Side-chain replacements in a nanobody modelled against a bacterial DUF1828 protein

The target was a bacterial DUF1828 domain-containing protein, possibly a single domain of it: MDRFLNLIKESFDGKIDIYPRREGLFQLILPVFYEDGDMVDVYIRQSPDNKEKIRISDCGMTLMRLSYTYDISSPSGEKIFETILSQNGTLNQDGNLYLESTPELIYQNIMQFIGCQQKICTMRL

The starting nanobody, numbered sequentially like the target, was: QVQLVESGGGLVQAGGSLRLSCTASGRTSEIYVIAWFRQAPGKEREFLATVRWSDGFAYYMDSVKGRFTISRDKGKNTVYLQMDSLKPEDTAVYYCTAKTSVFASTGYWGQGTQVTVSS

Computed backbone of the complex, before any changes:
């Protein structure tokens, strides 16, 4: 895991902080914010399915955030949500949004994941 | 700084009920929402429900809608999760989390309370 953390820091030219949150899970601290000033919620861990990959995830926080003031369970809301996930290569398991990345592509995939989170959260506007 | 403490977990038979509590302390005036999550062994943490602090507006994920009820008591700085019709697959550590209205909030988490549903 330390090798993966170093590659991530290098990929962002050292302009990213990484905080351990619980065993094997790290939060990325990025200067990327939603429209209300809340910071994006991005986490990484070693993929449970492949030790050579990194799972980039939100730990359920994107759907939690969308739920603050809006009922997201409408049929049209669900279709838009699923379309955004599909267009951004992002998977959903029980409300956890994620994608898997090799260490070499970690910058591109973190940025893709953040873009997906931003698109989803604009649904409530 | 906000500290959260979950309580009310335990062992219960399938079909039974439990009521979990999440008590907030510290700078609680900034709390915007409190939510419940759970994490079963070998699984990722799963979002369950949210309650908005100001007016009690509640949202539920489909996996728990109709069985779980989230509510809050501002006077006690406490959020409740009433869990009815419990199933063995509801066995998990249950966590509450708070988001505040302050800029760049990363959220606050409790230590969790174990719920075990026997068949």
């Amino acid at each position: 895991m330390d090798r993966f953390l170093n590659l991530i820091k290098e990929s962002f030219d050292g302009k990213i902080d990484i905080y351990p949150r619980r065993e094997g899970l790290f939060q990325l601290i990025l200067p990327v914010f939603y429209e209300d000033g809340d910071m994006v919620d991005v986490y990484i861990r070693q993929s449970p399915d492949n030790k050579e990959k990194i799972r980039i995830s939100d730990c359920g926080m994107t759907l939690m955030r969308l739920s603050y003031t809006y009922d997201i369970s409408s049929p049209s809301g669900e279709k838009i949500f699923e379309t955004i996930l599909s267009q951004n290569g992002t998977l959903n398991q029980d409300g956890n949004l994620y994608l898997e990345s090799t260490p070499e592509l970690i910058y591109q995939n973190i940025m893709q994941f953040i873009g997906c989170q931003q698109k989803i959260c604009t649904m409530r506007l | 700084q906000v500290q959260l403490v979950e309580s009310g977990g335990g062992l219960v038979q399938a079909g039974g009920s439990l009521r979990l509590s999440c008590t907030a302390s510290g700078r609680t005036s900034e709390i915007y929402v409190i939510a419940w999550f759970r994490q079963a062994p070998g699984k990722e943490r799963e979002f369950l429900a949210t309650v908005r602090w100001s007016d009690g507006f509640a949202y539920y994920m489909d996996s728990v809608k109709g069985r779980f009820t989230i509510s809050r008591d501002k006077g006690k700085n406490t959020v409740y999760l009433q869990m009815d019709s419990l199933k063995p697959e509801d066995t998990a550590v249950y966590y509450c989390t708070a988001k505040t209205s302050v800029f760049a909030s990363t959220g606050y988490w409790g230590q969790g309370t174990q719920v075990t549903v026997s068949s």

All structures and effects described here came from computational prediction, and none was confirmed by experiment.

The first step, Y32D/Y59R/K99R, was predicted to be damaging. In the starting nanobody, Y32 of CDR1 lay against target Y68, Y59 of CDR2 against target S67 and I72, and K99 of CDR3 formed salt bridges with target D38 and D41. The replacements exchanged two aromatic rings for charged groups and enlarged the cation at position 99. The variant could not be placed reliably on the target, and the starting design remained the current lead.

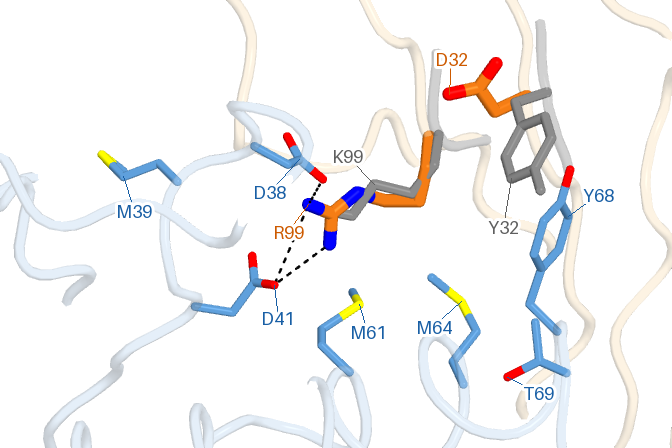
Binder K99R and Y32D near target D38, D41 and Y68, with old side chains in gray, new ones in orange and target residues in blue. Each close-up shows one of several predicted models, with close polar atoms joined by dashes; the text follows the consensus of the predictions, so the two can differ.

Y32F/Y59K was predicted to be very harmful. Phenylalanine retained the ring that had met target Y68 and gave up only a hydroxyl, whereas lysine put a flexible, charged chain where a ring had covered target S67 and I72. The lysine was the more drastic change chemically, but with no dependable model of the complex, the loss could not be assigned to either.

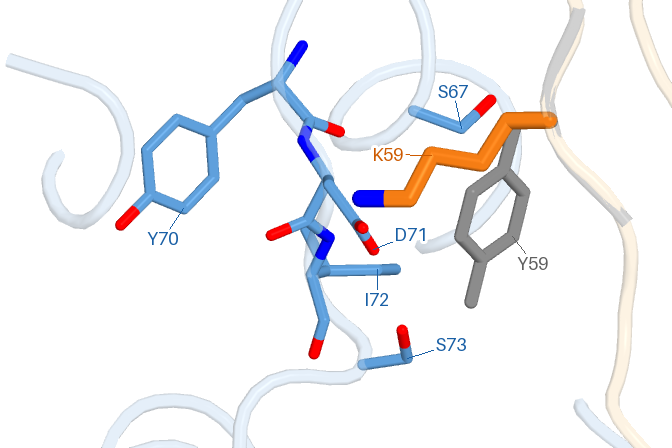
Binder Y59K, overlaid on the earlier pose, beside target S67, Y70 and I72.

The CDR3 replacements K99V/F103N/T106N were likewise predicted to be highly damaging. Valine could not reproduce the lysine's salt bridges, and asparagine offered less nonpolar surface than F103 had presented to target G37. Binder T106 had only grazed target R21, Q27, I29 and M39. How the altered loop would sit remained uncertain.

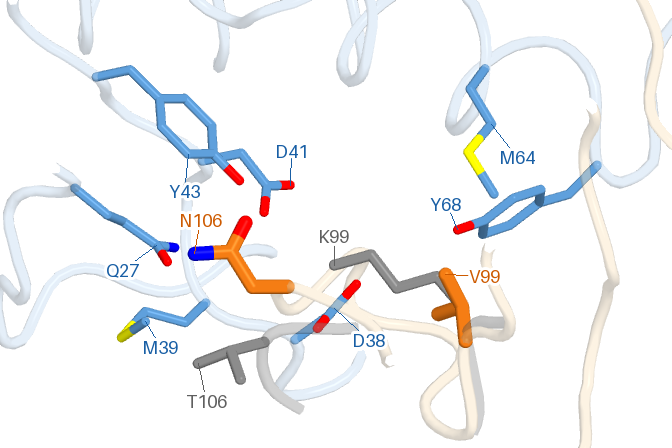
Binder K99V and T106N, overlaid on the earlier pose, near target Q27, D38 and D41.

In the fourth step, Y32M/F103I was predicted to be tolerated, with essentially no change. Binder M32 made no consistent contact in place of the tyrosine's contact with target Y68, while I103 rested on target G37 as the phenylalanine had. Neither aromatic ring therefore seemed indispensable. The pair brought no gain and was not kept.

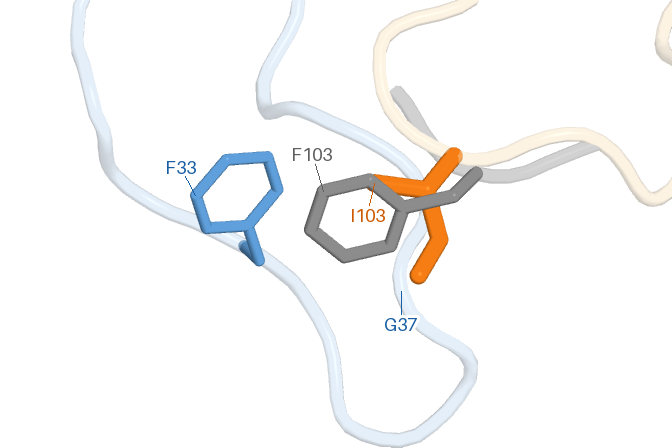
Binder F103I beside target F33 and G37.

A35V/Y59K was predicted to be harmful. The small A35 of CDR1 had sat against M64 on a target helix, where a branched valine may have been too bulky. However, the lysine at binder position 59 had already appeared in an unfavorable variant and could equally have been responsible. No convincing binding arrangement emerged to separate these explanations.

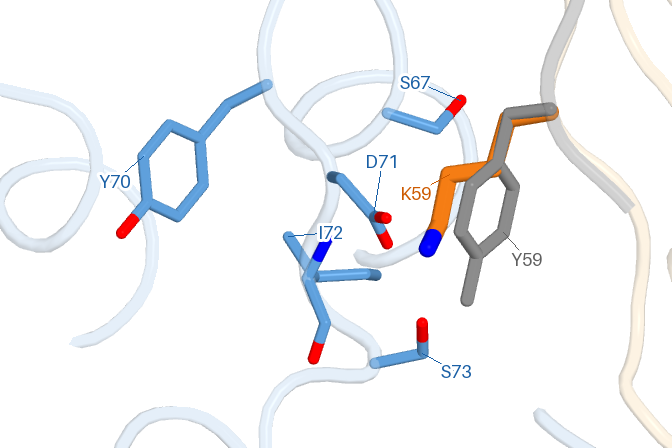
Binder Y59K, overlaid on the earlier pose, near target S67, I72 and S73.

For V33L/A35G, the predicted effect was severely damaging. Leucine lengthened the CDR1 side chain that met target Y68, and glycine removed the methyl group that met target M64. The variant's position on the target was unresolved, but both changes would have reshaped the surface facing one helix, suggesting that the fit there was sensitive to size.

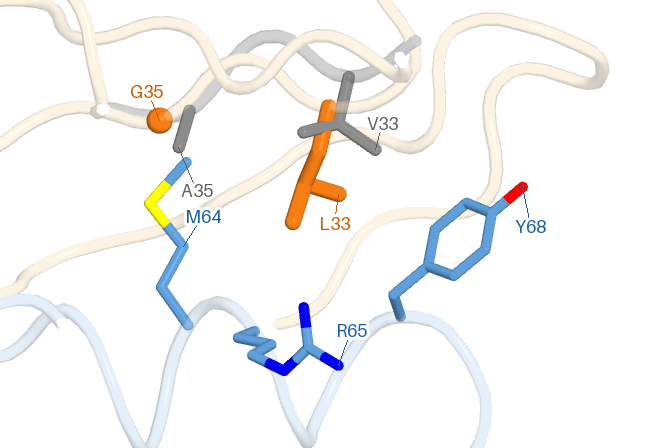
Binder V33L and A35G near target M64, R65 and Y68.

The seventh step introduced R52S/K99R, which was predicted to be strongly harmful. R52 in CDR2 had donated a hydrogen bond to the backbone of target Y68, and serine was probably too short to do the same. Arginine at binder position 99 preserved the positive charge near target D38 and D41, yet this did not suffice for a well-defined complex.

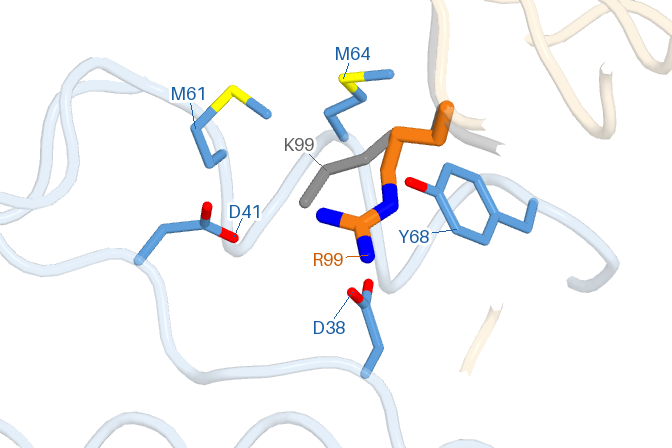
Binder K99R, overlaid on the earlier pose, near target D38, D41 and M61.

Y59G/S105T was also predicted to be very damaging. Glycine removed the whole side chain that had lain on target S67 and I72 and would have made the binder's backbone more flexible. Threonine added a methyl group at a CDR3 position that had only brushed target D38 and M39. The missing side chain was a plausible cause, although the model was too uncertain to show it.

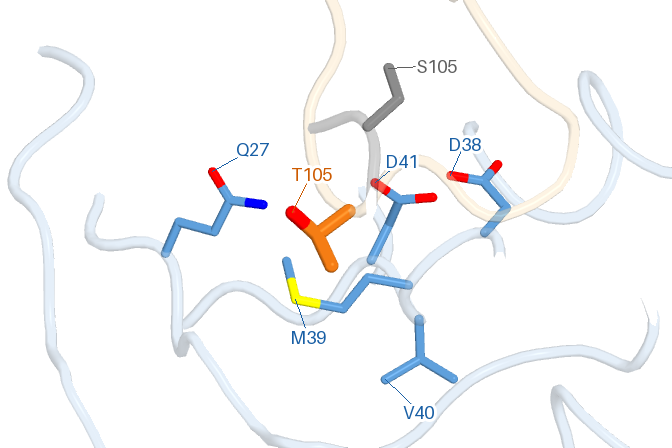
Binder S105T, overlaid on the earlier pose, near target Q27, D38 and M39.

Three CDR2 replacements, T50L/F57W/Y59W, were together predicted to be highly harmful. Leucine lacked the hydroxyl through which binder T50 had hydrogen-bonded to target S67. The tryptophans enlarged binder F57, which had been marginally in contact with target S67 and Y68, and the nearby Y59. No reliable complex resulted, perhaps because added bulk and a lost polar partner suited this end of the target helix poorly.

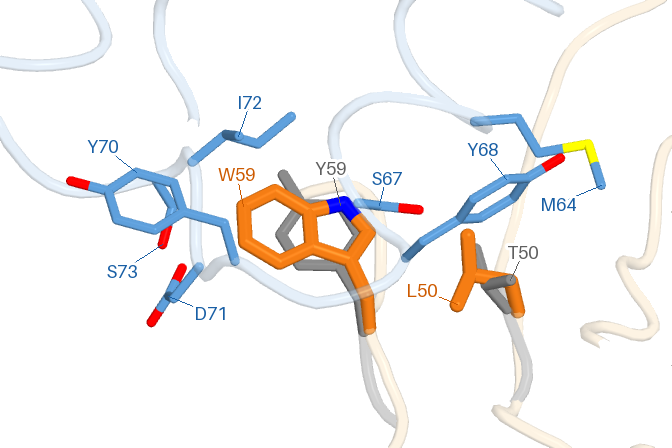
Binder Y59W and T50L, overlaid on the earlier pose, near target S67, Y68 and I72.

In the tenth step, R52P/F103I was predicted to be severely damaging. Proline could not supply the arginine's hydrogen bond to the target Y68 backbone and would have constrained CDR2. The binding geometry was left undetermined. Since F103I had been tolerated alongside Y32M, suspicion fell mainly on the proline.

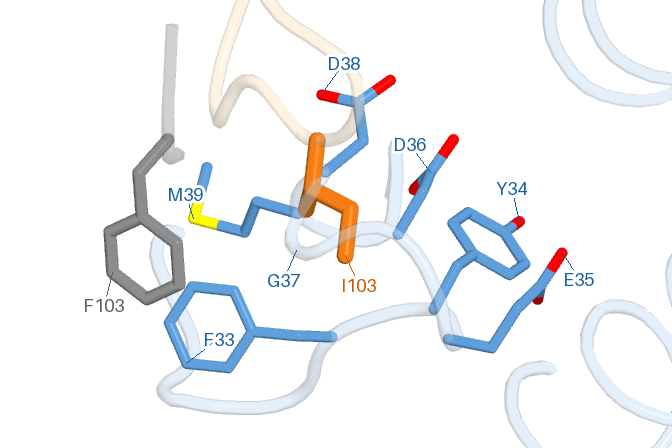
Binder F103I, overlaid on the earlier pose, near target F33, G37 and D38.

R52N/F103L was predicted to be very harmful as well. Leucine kept a nonpolar group at the position facing target G37. Asparagine could donate hydrogen bonds, but had much less reach than the arginine that had extended to the target Y68 backbone. Side-chain length may thus have mattered at binder position 52, though this variant also lacked a trustworthy placement.

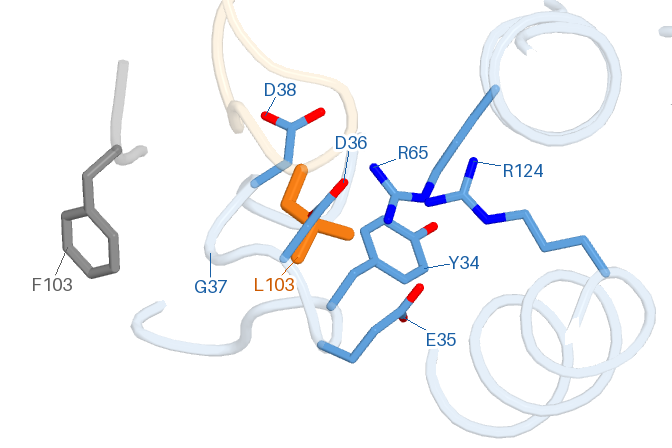
Binder F103L, overlaid on the earlier pose, near target D36, G37 and D38.

The prediction for Y59E/A104P was strongly damaging. Binder A104 had touched target F33 and shared a backbone hydrogen bond with target G37, and proline would have removed its amide hydrogen and restricted the CDR3 loop. Glutamate brought a negative charge to the site beside target S67 and I72. Either could have accounted for the absence of a settled complex.

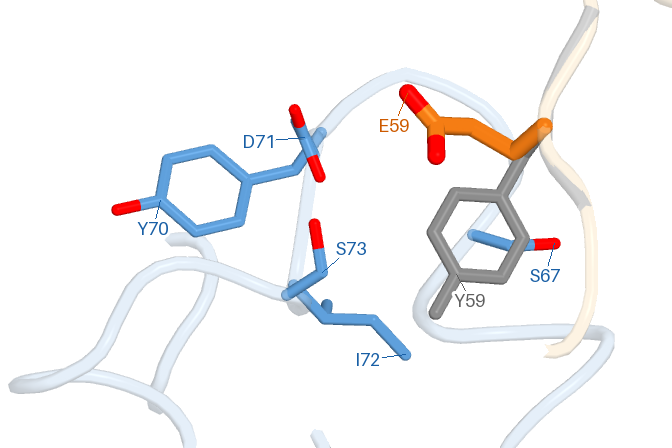
Binder Y59E, overlaid on the earlier pose, near target S67, D71 and I72.

R52I/Y59W, in the thirteenth step, was predicted to be highly harmful. Isoleucine had no side-chain donor for the target Y68 backbone, and tryptophan again put a larger ring by target S67 and I72. Like the earlier variants lacking binder R52, this one could not be positioned with confidence, although the arginine was never replaced on its own.

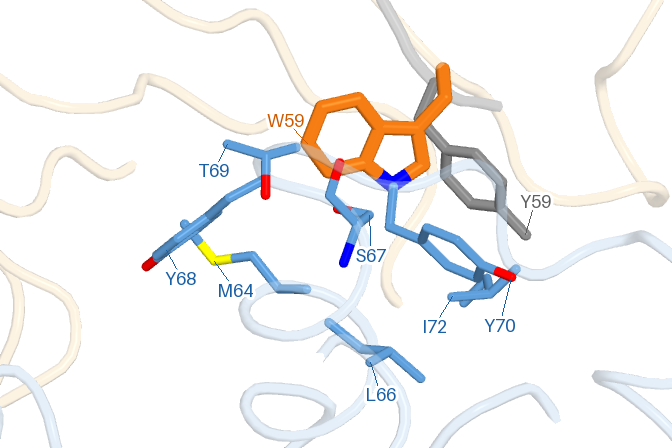
Binder Y59W, overlaid on the earlier pose, near target S67, Y68 and I72.

Although chemically conservative, K99R/T106S was predicted to be very damaging. Serine trimmed a methyl group from a binder residue that had scarcely met the target, and arginine kept the charge that had paired with target D38 and D41. No clear binding mode was obtained. Every variant carrying K99R had fared poorly, hinting that the broad guanidinium group fitted badly regardless of its charge.

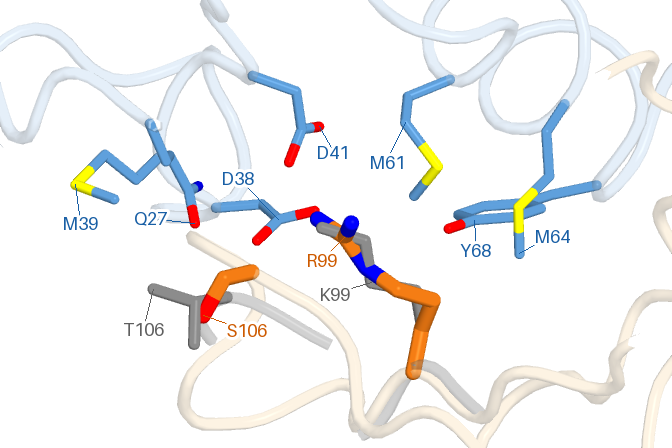
Binder K99R and T106S, overlaid on the earlier pose, near target Q27, D38 and D41.

Y59N/K99H/A104K was predicted to be advantageous and became the current lead. Binder N59 kept the tyrosine's contacts with target S67 and I72 and added hydrogen bonds to the backbone of target S67, Y70 and I72. A compact, neutral amide may have matched the backbone exposed at this helix end better than the charged, bulky or absent side chains tried before. Binder H99 gave up the salt bridges and lay against target M64 and Y68, while binder K104 made a backbone hydrogen bond with target D38, replacing the alanine's contacts with target F33 and G37.

The interface also shifted elsewhere. Binder F57 reached target T69 and binder K65 hydrogen-bonded to target S73, whereas binder F37, E44 and T97 lost contacts with target G60, R55 and M64, respectively. The gain belonged to the three replacements jointly, but it indicated that the salt bridges from position 99 were dispensable in this combination.

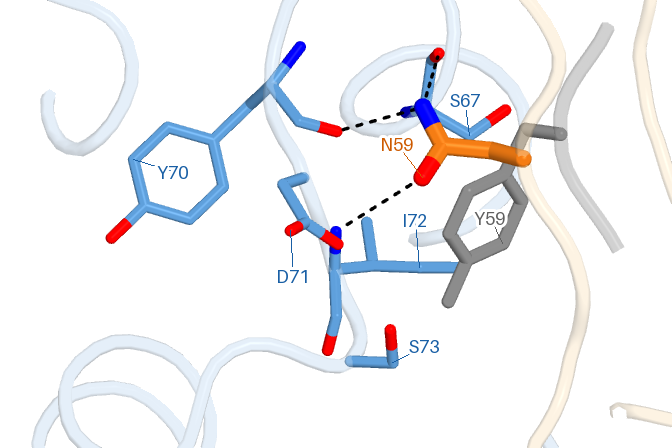
Binder Y59N beside target S67, Y70, D71, I72 and S73.

Built on that lead, F103E/T106S was predicted to be very helpful, and both replacements were carried forward. Binder F103 had by then only skimmed target D36, G37 and D38, and E103 stayed at the margin of D38. Binder S106 came lightly against target R21, Q27 and Y43, where the threonine had made no consistent contact, and binder N59 lost its hydrogen bond to target I72. These small changes did not explain so large a gain. Removing an exposed hydrophobic ring may have favored a better CDR3 conformation, but this was conjecture.

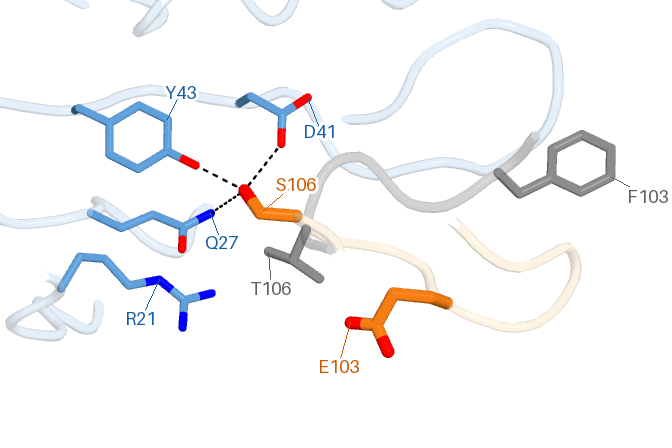
Binder F103E and T106S near target R21, Q27, D41 and Y43, with the earlier binder overlaid on the new pose.

The next step, H99Q/S106W, was predicted to be advantageous and supplied the new current lead. Where the serine had hardly reached the target, binder W106 spread across target R21, R22, L25, Y43 and M61. Its broad indole ring plausibly suited this mixture of nonpolar groups and arginine side chains. Binder Q99 lay against target M64 and Y68, whereas the histidine in the preceding lead had only grazed Y68. Nearby, binder K104 settled against target D38, and binder S105 gained a hydrogen bond to target Q27 and a backbone hydrogen bond with target R65, although binder F37 lost contact with target M61. The two replacements were not assessed separately.

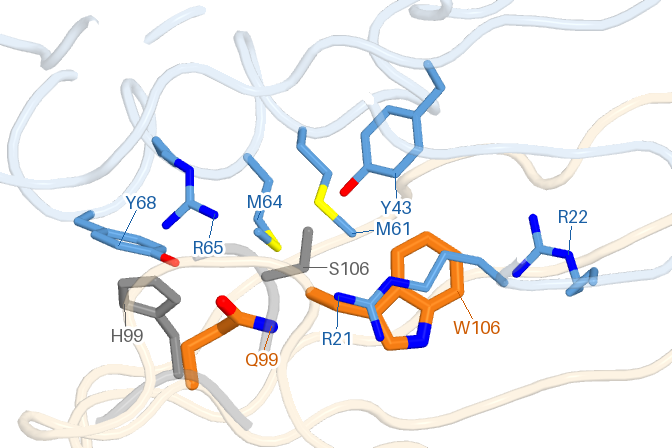
Binder S106W and H99Q among target R21, R22, Y43, M61, M64 and Y68.

V33L/W106R was predicted to be severely harmful. Binder R106 lost the tryptophan's broad contact and placed a positive charge close to target R21. Binder S105 lost its bond to target R65 and now bonded to Q27 through backbone instead. Binder L33 touched target M64 as well as Y68, with small rearrangements around binder T50 and R52. Lost packing and charge repulsion at position 106 offered the simplest explanation, but V33L had appeared in another strongly unfavorable variant and may have contributed.

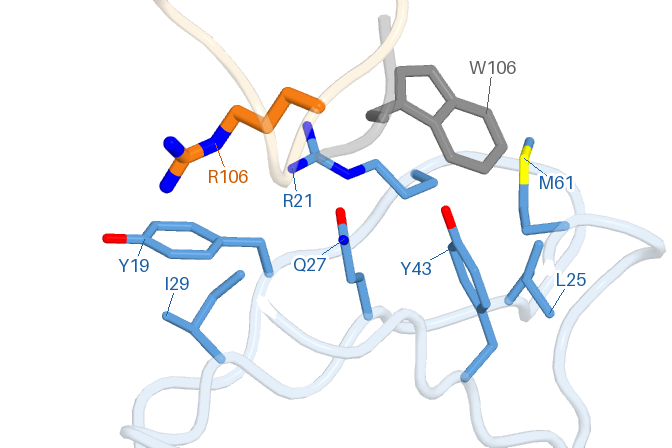
Binder W106R near target R21, L25, Q27, Y43 and M61.

The best design overall was therefore that of the seventeenth step, which carried Y59N/K99Q/F103E/A104K/T106W relative to the starting nanobody. It was predicted to be far better than the start, and its interface was modelled with confidence.

Its sequence was: QVQLVESGGGLVQAGGSLRLSCTASGRTSEIYVIAWFRQAPGKEREFLATVRWSDGFANYMDSVKGRFTISRDKGKNTVYLQMDSLKPEDTAVYYCTAQTSVEKSWGYWGQGTQVTVSS

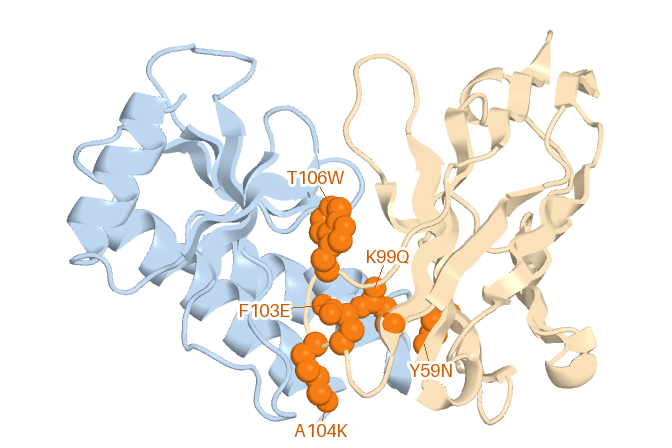
The whole final complex, with the target in pale blue, the binder in pale orange and side chains differing from the start as orange spheres.

Taken together, the predictions favored a binder that fitted closely around the target helix bearing L63, M64, S67 and Y68. Binder V33, A35, F37 and F47 supplied nonpolar contacts there, with a neutral glutamine at position 99. At the end of the helix, the models favored hydrogen-bonding side chains: T50 for target S67, the long R52 for the target Y68 backbone, and the compact N59 for the backbone of target S67 and Y70. In CDR3, they favored a large aromatic residue at position 106 against target R21, R22, L25, Y43 and M61, a serine at 105 near target Q27, and a lysine at 104, which formed a salt bridge with target D38 in the final model. Position 103 needed no aromatic ring. Further salt bridges joined the binder's framework residues K43, E44 and K65 to target D94, R45 and D71, respectively, though these positions were never varied.

The predictions disfavored variants that resized binder position 33 or 35, gave up T50 or R52, put a charged residue, tryptophan or glycine at 59, or introduced arginine or valine at 99, proline at 104, or a positive charge at 106 beside target R21. Because every step combined replacements, these preferences applied more securely to the combinations than to any single residue.